User: The target is a low-complexity protein from Gammaproteobacteria.

Target sequence: MTKPILHQNPLYQLLKAERVAEFNQRKARGEVKEGMLRGGDFRGLDLRELDADGLDLRDAYFRGADLRGVDFRNTQLEGASFCQAHFSGAFFPREISAEELRLSYDIGIRVRYNTR

Starting antibody Fv, numbered sequentially along each chain: VH: QVQLVESGGGVVRPGRSLRLSCAASGFTLSKYRMNWVRQAPGKGLEWVAYISYSGGSKYYRDSVKGRFTISRDDSKNTLYLQMNSLRTEDTAVYYCARKLFIRNDDDSPGFALDVWGLGTTVTVSS VL: DIVMTQSPLSLSVTPGEPASISCRSSQSLLNGDGDNALDWYLQKPGHSPQLLIYLASNRFSGVPDRFSGSGSGTEYTLKISRVEAEDVGVYYCMQNVGVKLTFGQGTKLEIK

The two are predicted to dock like this:
Amino acid sequence: MTKPILHQNPLYQLLKAERVAEFNQRKARGEVKEGMLRGGDFRGLDLRELDADGLDLRDAYFRGADLRGVDFRNTQLEGASFCQAHFSGAFFPREISAEELRLSYDIGIRVRYNTR
Amino acid sequence: QVQLVESGGGVVRPGRSLRLSCAASGFTLSKYRMNWVRQAPGKGLEWVAYISYSGGSKYYRDSVKGRFTISRDDSKNTLYLQMNSLRTEDTAVYYCARKLFIRNDDDSPGFALDVWGLGTTVTVSS
Amino acid sequence: DIVMTQSPLSLSVTPGEPASISCRSSQSLLNGDGDNALDWYLQKPGHSPQLLIYLASNRFSGVPDRFSGSGSGTEYTLKISRVEAEDVGVYYCMQNVGVKLTFGQGTKLEIK
């Protein structure tokens, strides 16, 4: 059983502090690198308006997070969990079936990619 | 001050319907997931239903599925439980409960039922 | 459904003495985040339930430190280090792994 990672890098810390607009600005300047957020603890955070395009959020934890309207279509999310998260109006990668997302919402399974 | 007050309970015969209301004050209902929990006379607590804060996801205990409907009217800051085809085993005090996601620096974050209403009594008898 | 079993179902305690209540689940309550999703509630006589402990061991705000929770997997314990008169009531464990919740049958605590 893996546990949420409390990353120490400044980009993760911005999101942990819910400073999403500032994170987006630094992301736009190319400061977010692969692995900085992977497996990270985002539980219960208000992440509305997050620019998730191209982010590596594999194995991340979103229990109870507010993800309304976030566009994850080009985001790596394999192994992430979304138990009771709020994601009305959010978009997800085509590799995550509606069933996988529902199970993650209901009981907190880690979403699996359908690679076929 | 944060409060939940249930109403709409009463004495009814089997097969009839009741609509319970749960009025929230001191907080904005639309920001929270909500539950109904009931307690039969002299018995323990029993979860009945869940609604997401958008209202898009609803879950029920098996014994009430198809008969009970949880709903919310966020403009009135009120949660509802429509109870149809009532049975004697539905006799209980009904509580609404707020599901809070608790975050603090010292502990792991998680959900809990942090605010409970005062309860409203439903009696189903012939 | 996850079945929650409490023991004892009734407990009579002299004020100032410790009390211990056990809760067992039919399957592990370890959730997808690696936390033990077991909460404890107290229902005082004539009142609605109130939250004491969440995630097995975290005290909710305002709960006295004489209350402590422990356990993992399928076995959990609530301890009261020194029982006071206001602690009288029925204690419930509740599993909170997903959206559907289940309670133990309750443990009634009385003062001798």

Reply: Every structure and binding effect described here is predicted by computation, and none is measured.

User: What happens with heavy Y59N plus light G34I?

Reply: This mutant is a far poorer predicted binder than the start. Heavy Y59 rests against target D106 and hydrogen-bonds to it, while light G34 grazes target M1 and K3. Asparagine may fall short of D106, and isoleucine may strain a loop shaped around glycine, but there is no reliable model of the complex to check either idea.

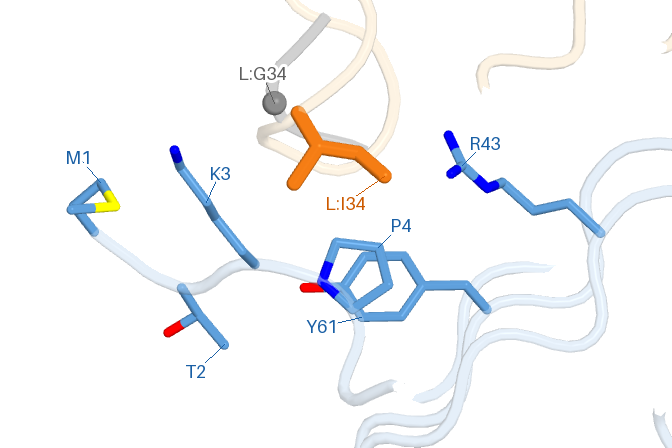
Light G34I is shown near target M1, K3 and R43, with the old residue in gray, the new in orange and the target in blue. The close-ups each come from a single predicted structure, whose polar contacts are dashed; the discussion ignores those that don't recur across predictions.

User: How about heavy R33H with heavy S52W?

Reply: The modelled interface deteriorates sharply. In the start, heavy R33 lies against target Q84 and hydrogen-bonds to its backbone, and heavy S52 just reaches target Y105. The mutant cannot be placed with confidence. Tryptophan could crowd Y105, though its effect is inseparable from that of the histidine.

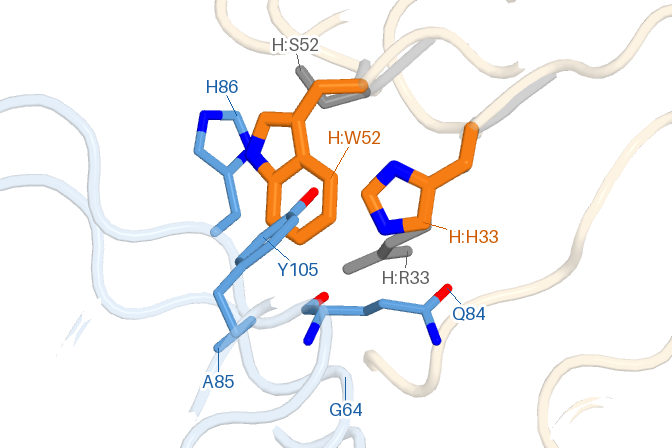
Heavy R33H and S52W are overlaid on the earlier pose beside target Q84, H86 and Y105.

User: And light N31D alone?

Reply: It is predicted to diminish binding. Light N31 sits against target R63, so an acid might seem a natural partner, yet no dependable bound arrangement emerges. Light D33 and D35 already make this loop acidic, and perhaps it tolerates further negative charge poorly.

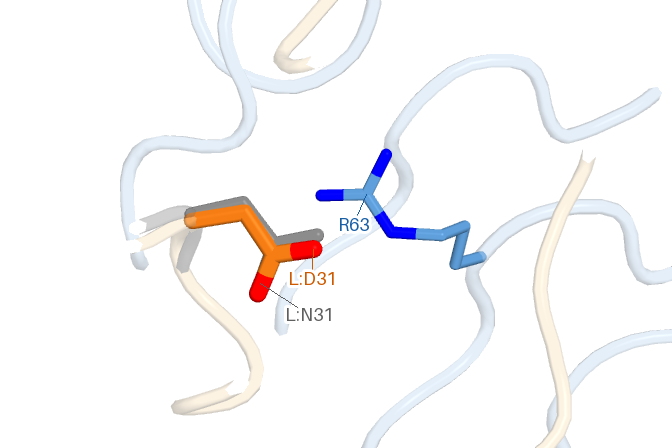
Light N31D appears beside target R63.

User: What do light G32V and D33I do together?

Reply: They give a much poorer predicted binder. Light D33 forms salt bridges with target R43 and R63 and leans on target Y61, whereas light G32 only skims the surface. The new contacts are uncertain, but isoleucine cannot balance the arginines' charge, and valine restricts a flexible backbone. Either could contribute.

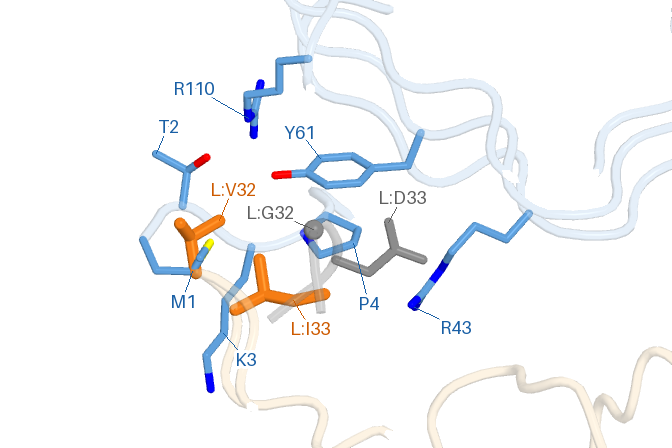
Light G32V and D33I are superimposed on the earlier pose near target M1, R43 and Y61.

User: What about heavy R103S?

Reply: This replacement is predicted to diminish binding greatly. From CDR-H3, heavy R103 makes a salt bridge with target E18 and lies along target G44, hydrogen-bonding to its backbone. Serine is short and neutral, so the lost reach and charge are the likely cause, although the mutant's placement is unresolved.

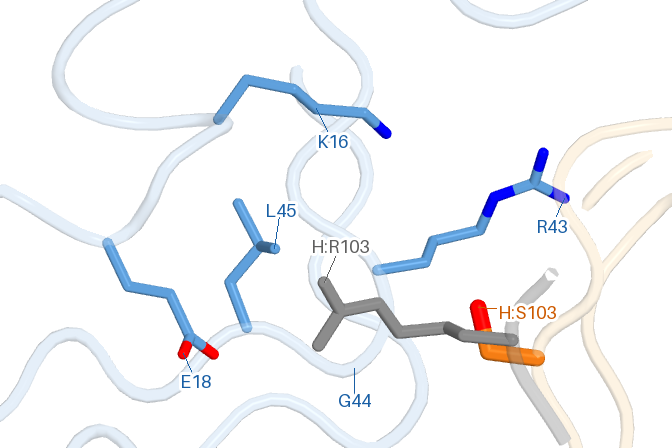
Heavy R103S is shown with target E18, R43 and G44.

User: How does heavy S52M with heavy Y53K fare?

Reply: The modelled interface deteriorates severely, leaving no trustworthy complex. Heavy Y53 offers target H86 both ring contact and a hydrogen bond, while heavy S52 hardly meets target Y105. A flexible lysine may be a poor substitute for that ring, but the bulkier methionine could also be responsible.

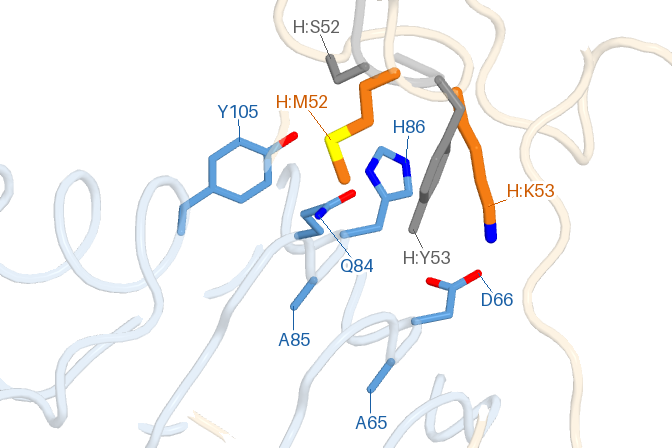
Heavy S52M and Y53K appear near target Q84, H86 and Y105.

User: And heavy K99L with heavy F101T?

Reply: That mutant is a far poorer predicted binder, so the start remains the incumbent. Heavy K99 hydrogen-bonds to target Q84, and heavy F101 covers target R43, G44, R63 and G64. Leucine cannot make that side-chain bond, and threonine lacks a broad face to lay over the glycines. With no credible bound model, their shares of the loss are unknown.

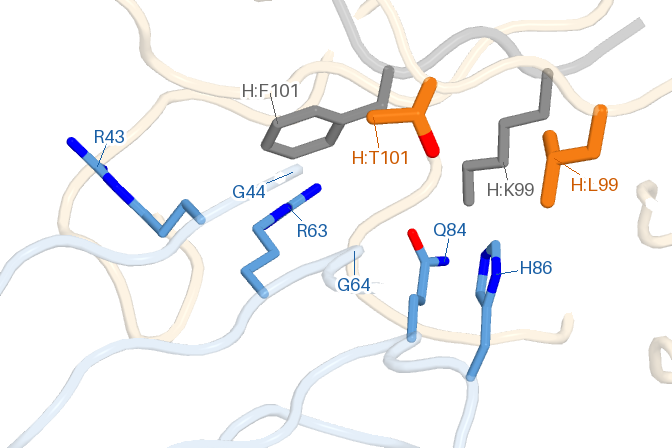
Heavy K99L and F101T are drawn with target R43, G44, R63, G64 and Q84.

User: What does light N31E do?

Reply: It is predicted to diminish binding steeply. The asparagine's contact with target R63 gives way to an undetermined arrangement. Both acids fare worse than the neutral amide, which fits the idea that extra negative charge is unwelcome here, and glutamate's length may add crowding.

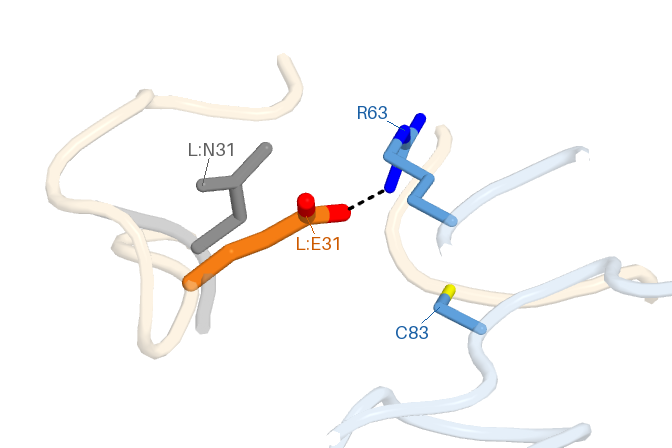
Light N31E is shown near target R63 and C83.

User: How about heavy S54D?

Reply: The modelled interface improves, and this mutant becomes the incumbent. Heavy S54 only brushes target H86 and S88, whereas the aspartate hydrogen-bonds to S88. Its longer reach and a carboxylate suited to accepting hydrogen bonds probably explain the gain, which comes even though light L30 loses its contact with target M1.

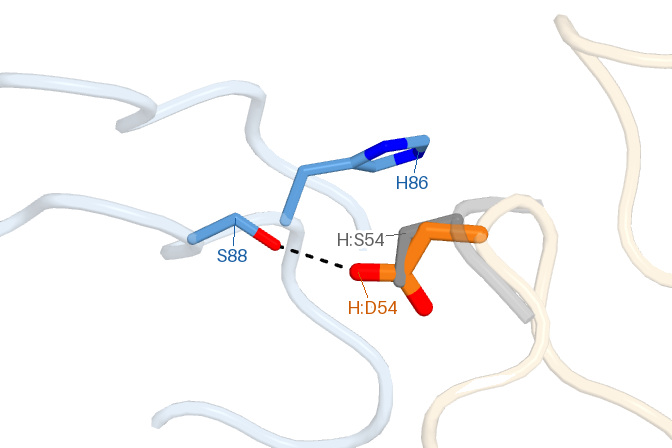
Heavy S54D appears beside target H86 and S88.

User: With heavy D54 in place, what does heavy R33F do?

Reply: It yields a better predicted binder and is carried forward. The arginine's hydrogen bond to the backbone of target Q84 is exchanged for a ring nestled against target Q84 and H86. Elsewhere, heavy Y53 gains a hydrogen bond to target S88, light L30 returns to target M1, and heavy S57 eases off target Y105. Nonpolar contact seems to serve heavy position 33 better than a charged donor does.

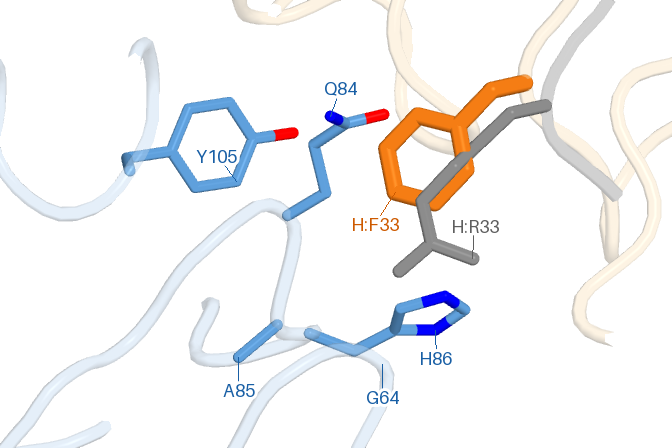
Heavy R33F is drawn with target Q84, A85 and H86.

User: What follows from adding heavy F33L and heavy Y59H?

Reply: The pair is predicted to boost binding substantially, and both join heavy D54 in the incumbent. Leucine stays against target Q84 but gives up target H86. Histidine keeps the hydrogen bond to target D106 without the tyrosine's close packing.

Around them, heavy Y50 and light V99 settle against target Y105, and heavy Y53 trades its bond with target S88 for one with the backbone of Q84. The smaller side chains may let their neighbours seat more closely, but neither replacement can be credited alone.

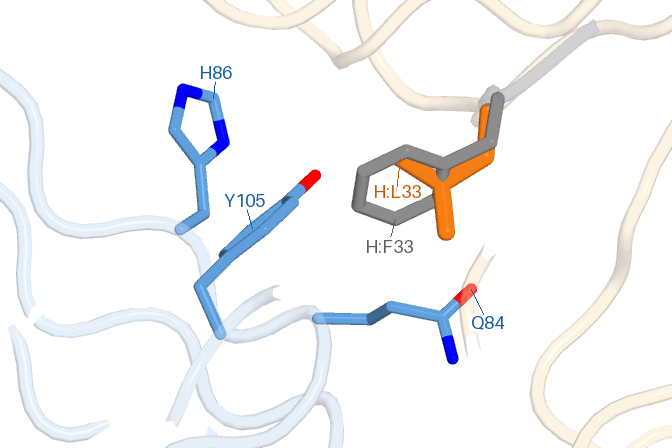
Heavy F33L is shown among target Q84, H86 and Y105.

User: How do heavy F101H and light N31R compare with that incumbent?

Reply: The modelled interface deteriorates badly, and the mutant finds no convincing position on the target. Heavy F101 spans target R43, G44, R63 and G64, while light N31 now has only glancing contact with R63. Histidine is smaller and more polar than phenylalanine, and the new arginine could repel R63, so both are plausible liabilities.

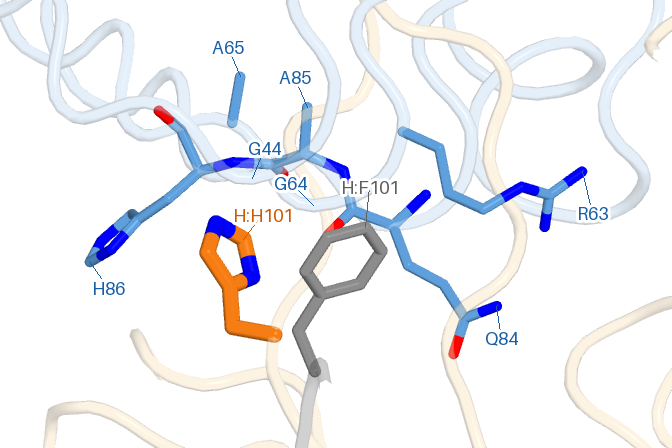
Heavy F101H is laid onto the earlier pose near target G44, R63 and G64.

User: And light N31W with light D35Q?

Reply: This is a much poorer predicted binder. Tryptophan exchanges the asparagine's faint touch on target R63 for contact with target I107. Glutamine scarcely reaches target R43, with which light D35 forms a salt bridge. Light D33 also stops nestling against R63, and light G34 loses a backbone hydrogen bond to target K3. The added hydrophobic contact apparently cannot offset the disturbance to this acidic loop.

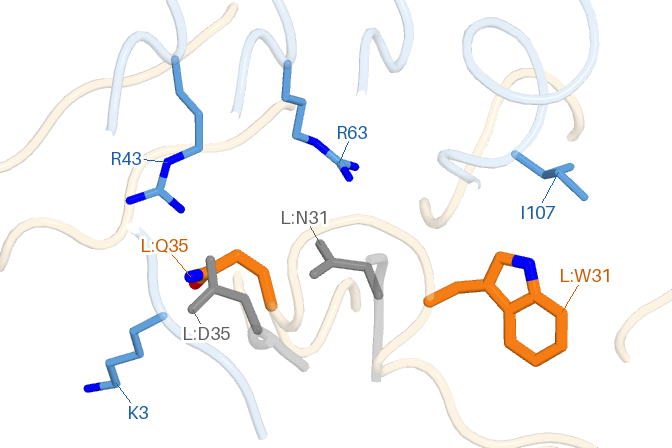
Light N31W and D35Q appear with target K3, R43, R63 and I107.

User: What about heavy F111T with light V99R?

Reply: Together they are predicted to diminish binding drastically. Heavy F111 presses against target R63, G64 and Q84. Light V99 fits against target Q84, Y105 and D106, sharing a backbone-to-backbone hydrogen bond with D106. Threonine may leave a gap and arginine may overfill the valine's space, though the mutant's geometry is too uncertain to tell.

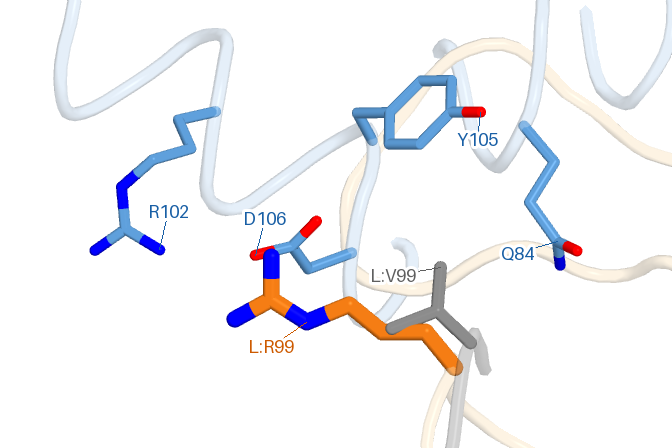
Light V99R is overlaid on the earlier pose beside target Q84, Y105 and D106.

User: Which design ranks highest overall?

Reply: The incumbent, carrying heavy R33L, S54D and Y59H, is a far better predicted binder than the start, and its interface is modelled with confidence.

Its sequence: VH: QVQLVESGGGVVRPGRSLRLSCAASGFTLSKYLMNWVRQAPGKGLEWVAYISYDGGSKHYRDSVKGRFTISRDDSKNTLYLQMNSLRTEDTAVYYCARKLFIRNDDDSPGFALDVWGLGTTVTVSS VL: DIVMTQSPLSLSVTPGEPASISCRSSQSLLNGDGDNALDWYLQKPGHSPQLLIYLASNRFSGVPDRFSGSGSGTEYTLKISRVEAEDVGVYYCMQNVGVKLTFGQGTKLEIK

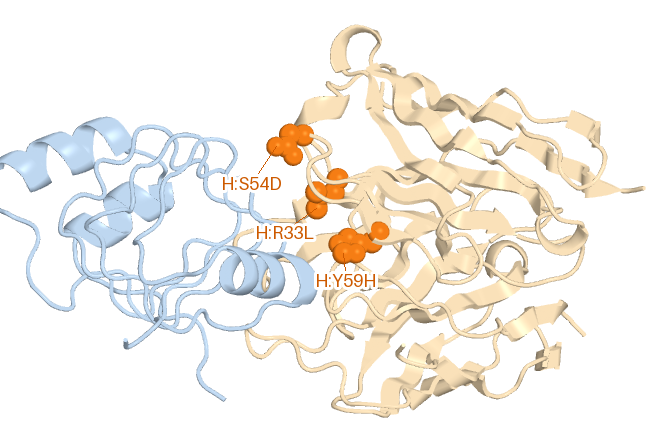
The whole complex is shown with the target in pale blue, the binder in pale orange and heavy L33, D54 and H59 as orange spheres.

User: What does this target want from a binder?

Reply: The predictions favor aromatic rings at heavy 101 and 111 over the patch around target R63 and G64, acids at light 33 and 35 facing the target's arginines, and arginine at heavy 103 reaching target E18. Of these, only heavy 103 is tested alone, so the others rest on contacts and paired replacements.

Around target Q84, they favor compact nonpolar side chains at heavy 33 and light 99, with hydrogen bonds from heavy K99 and Y53. Heavy Y50 meets target Y105, aspartate at heavy 54 suits target S88, and histidine at heavy 59, alongside heavy L33, suits target D106.

They argue against shrinking the CDR-H3 contact residues, removing the light-chain acids or putting another acid at light 31, where asparagine fares best. Added bulk at heavy 52 or light 32 and 34 also looks unfavorable, though that evidence comes only from paired replacements.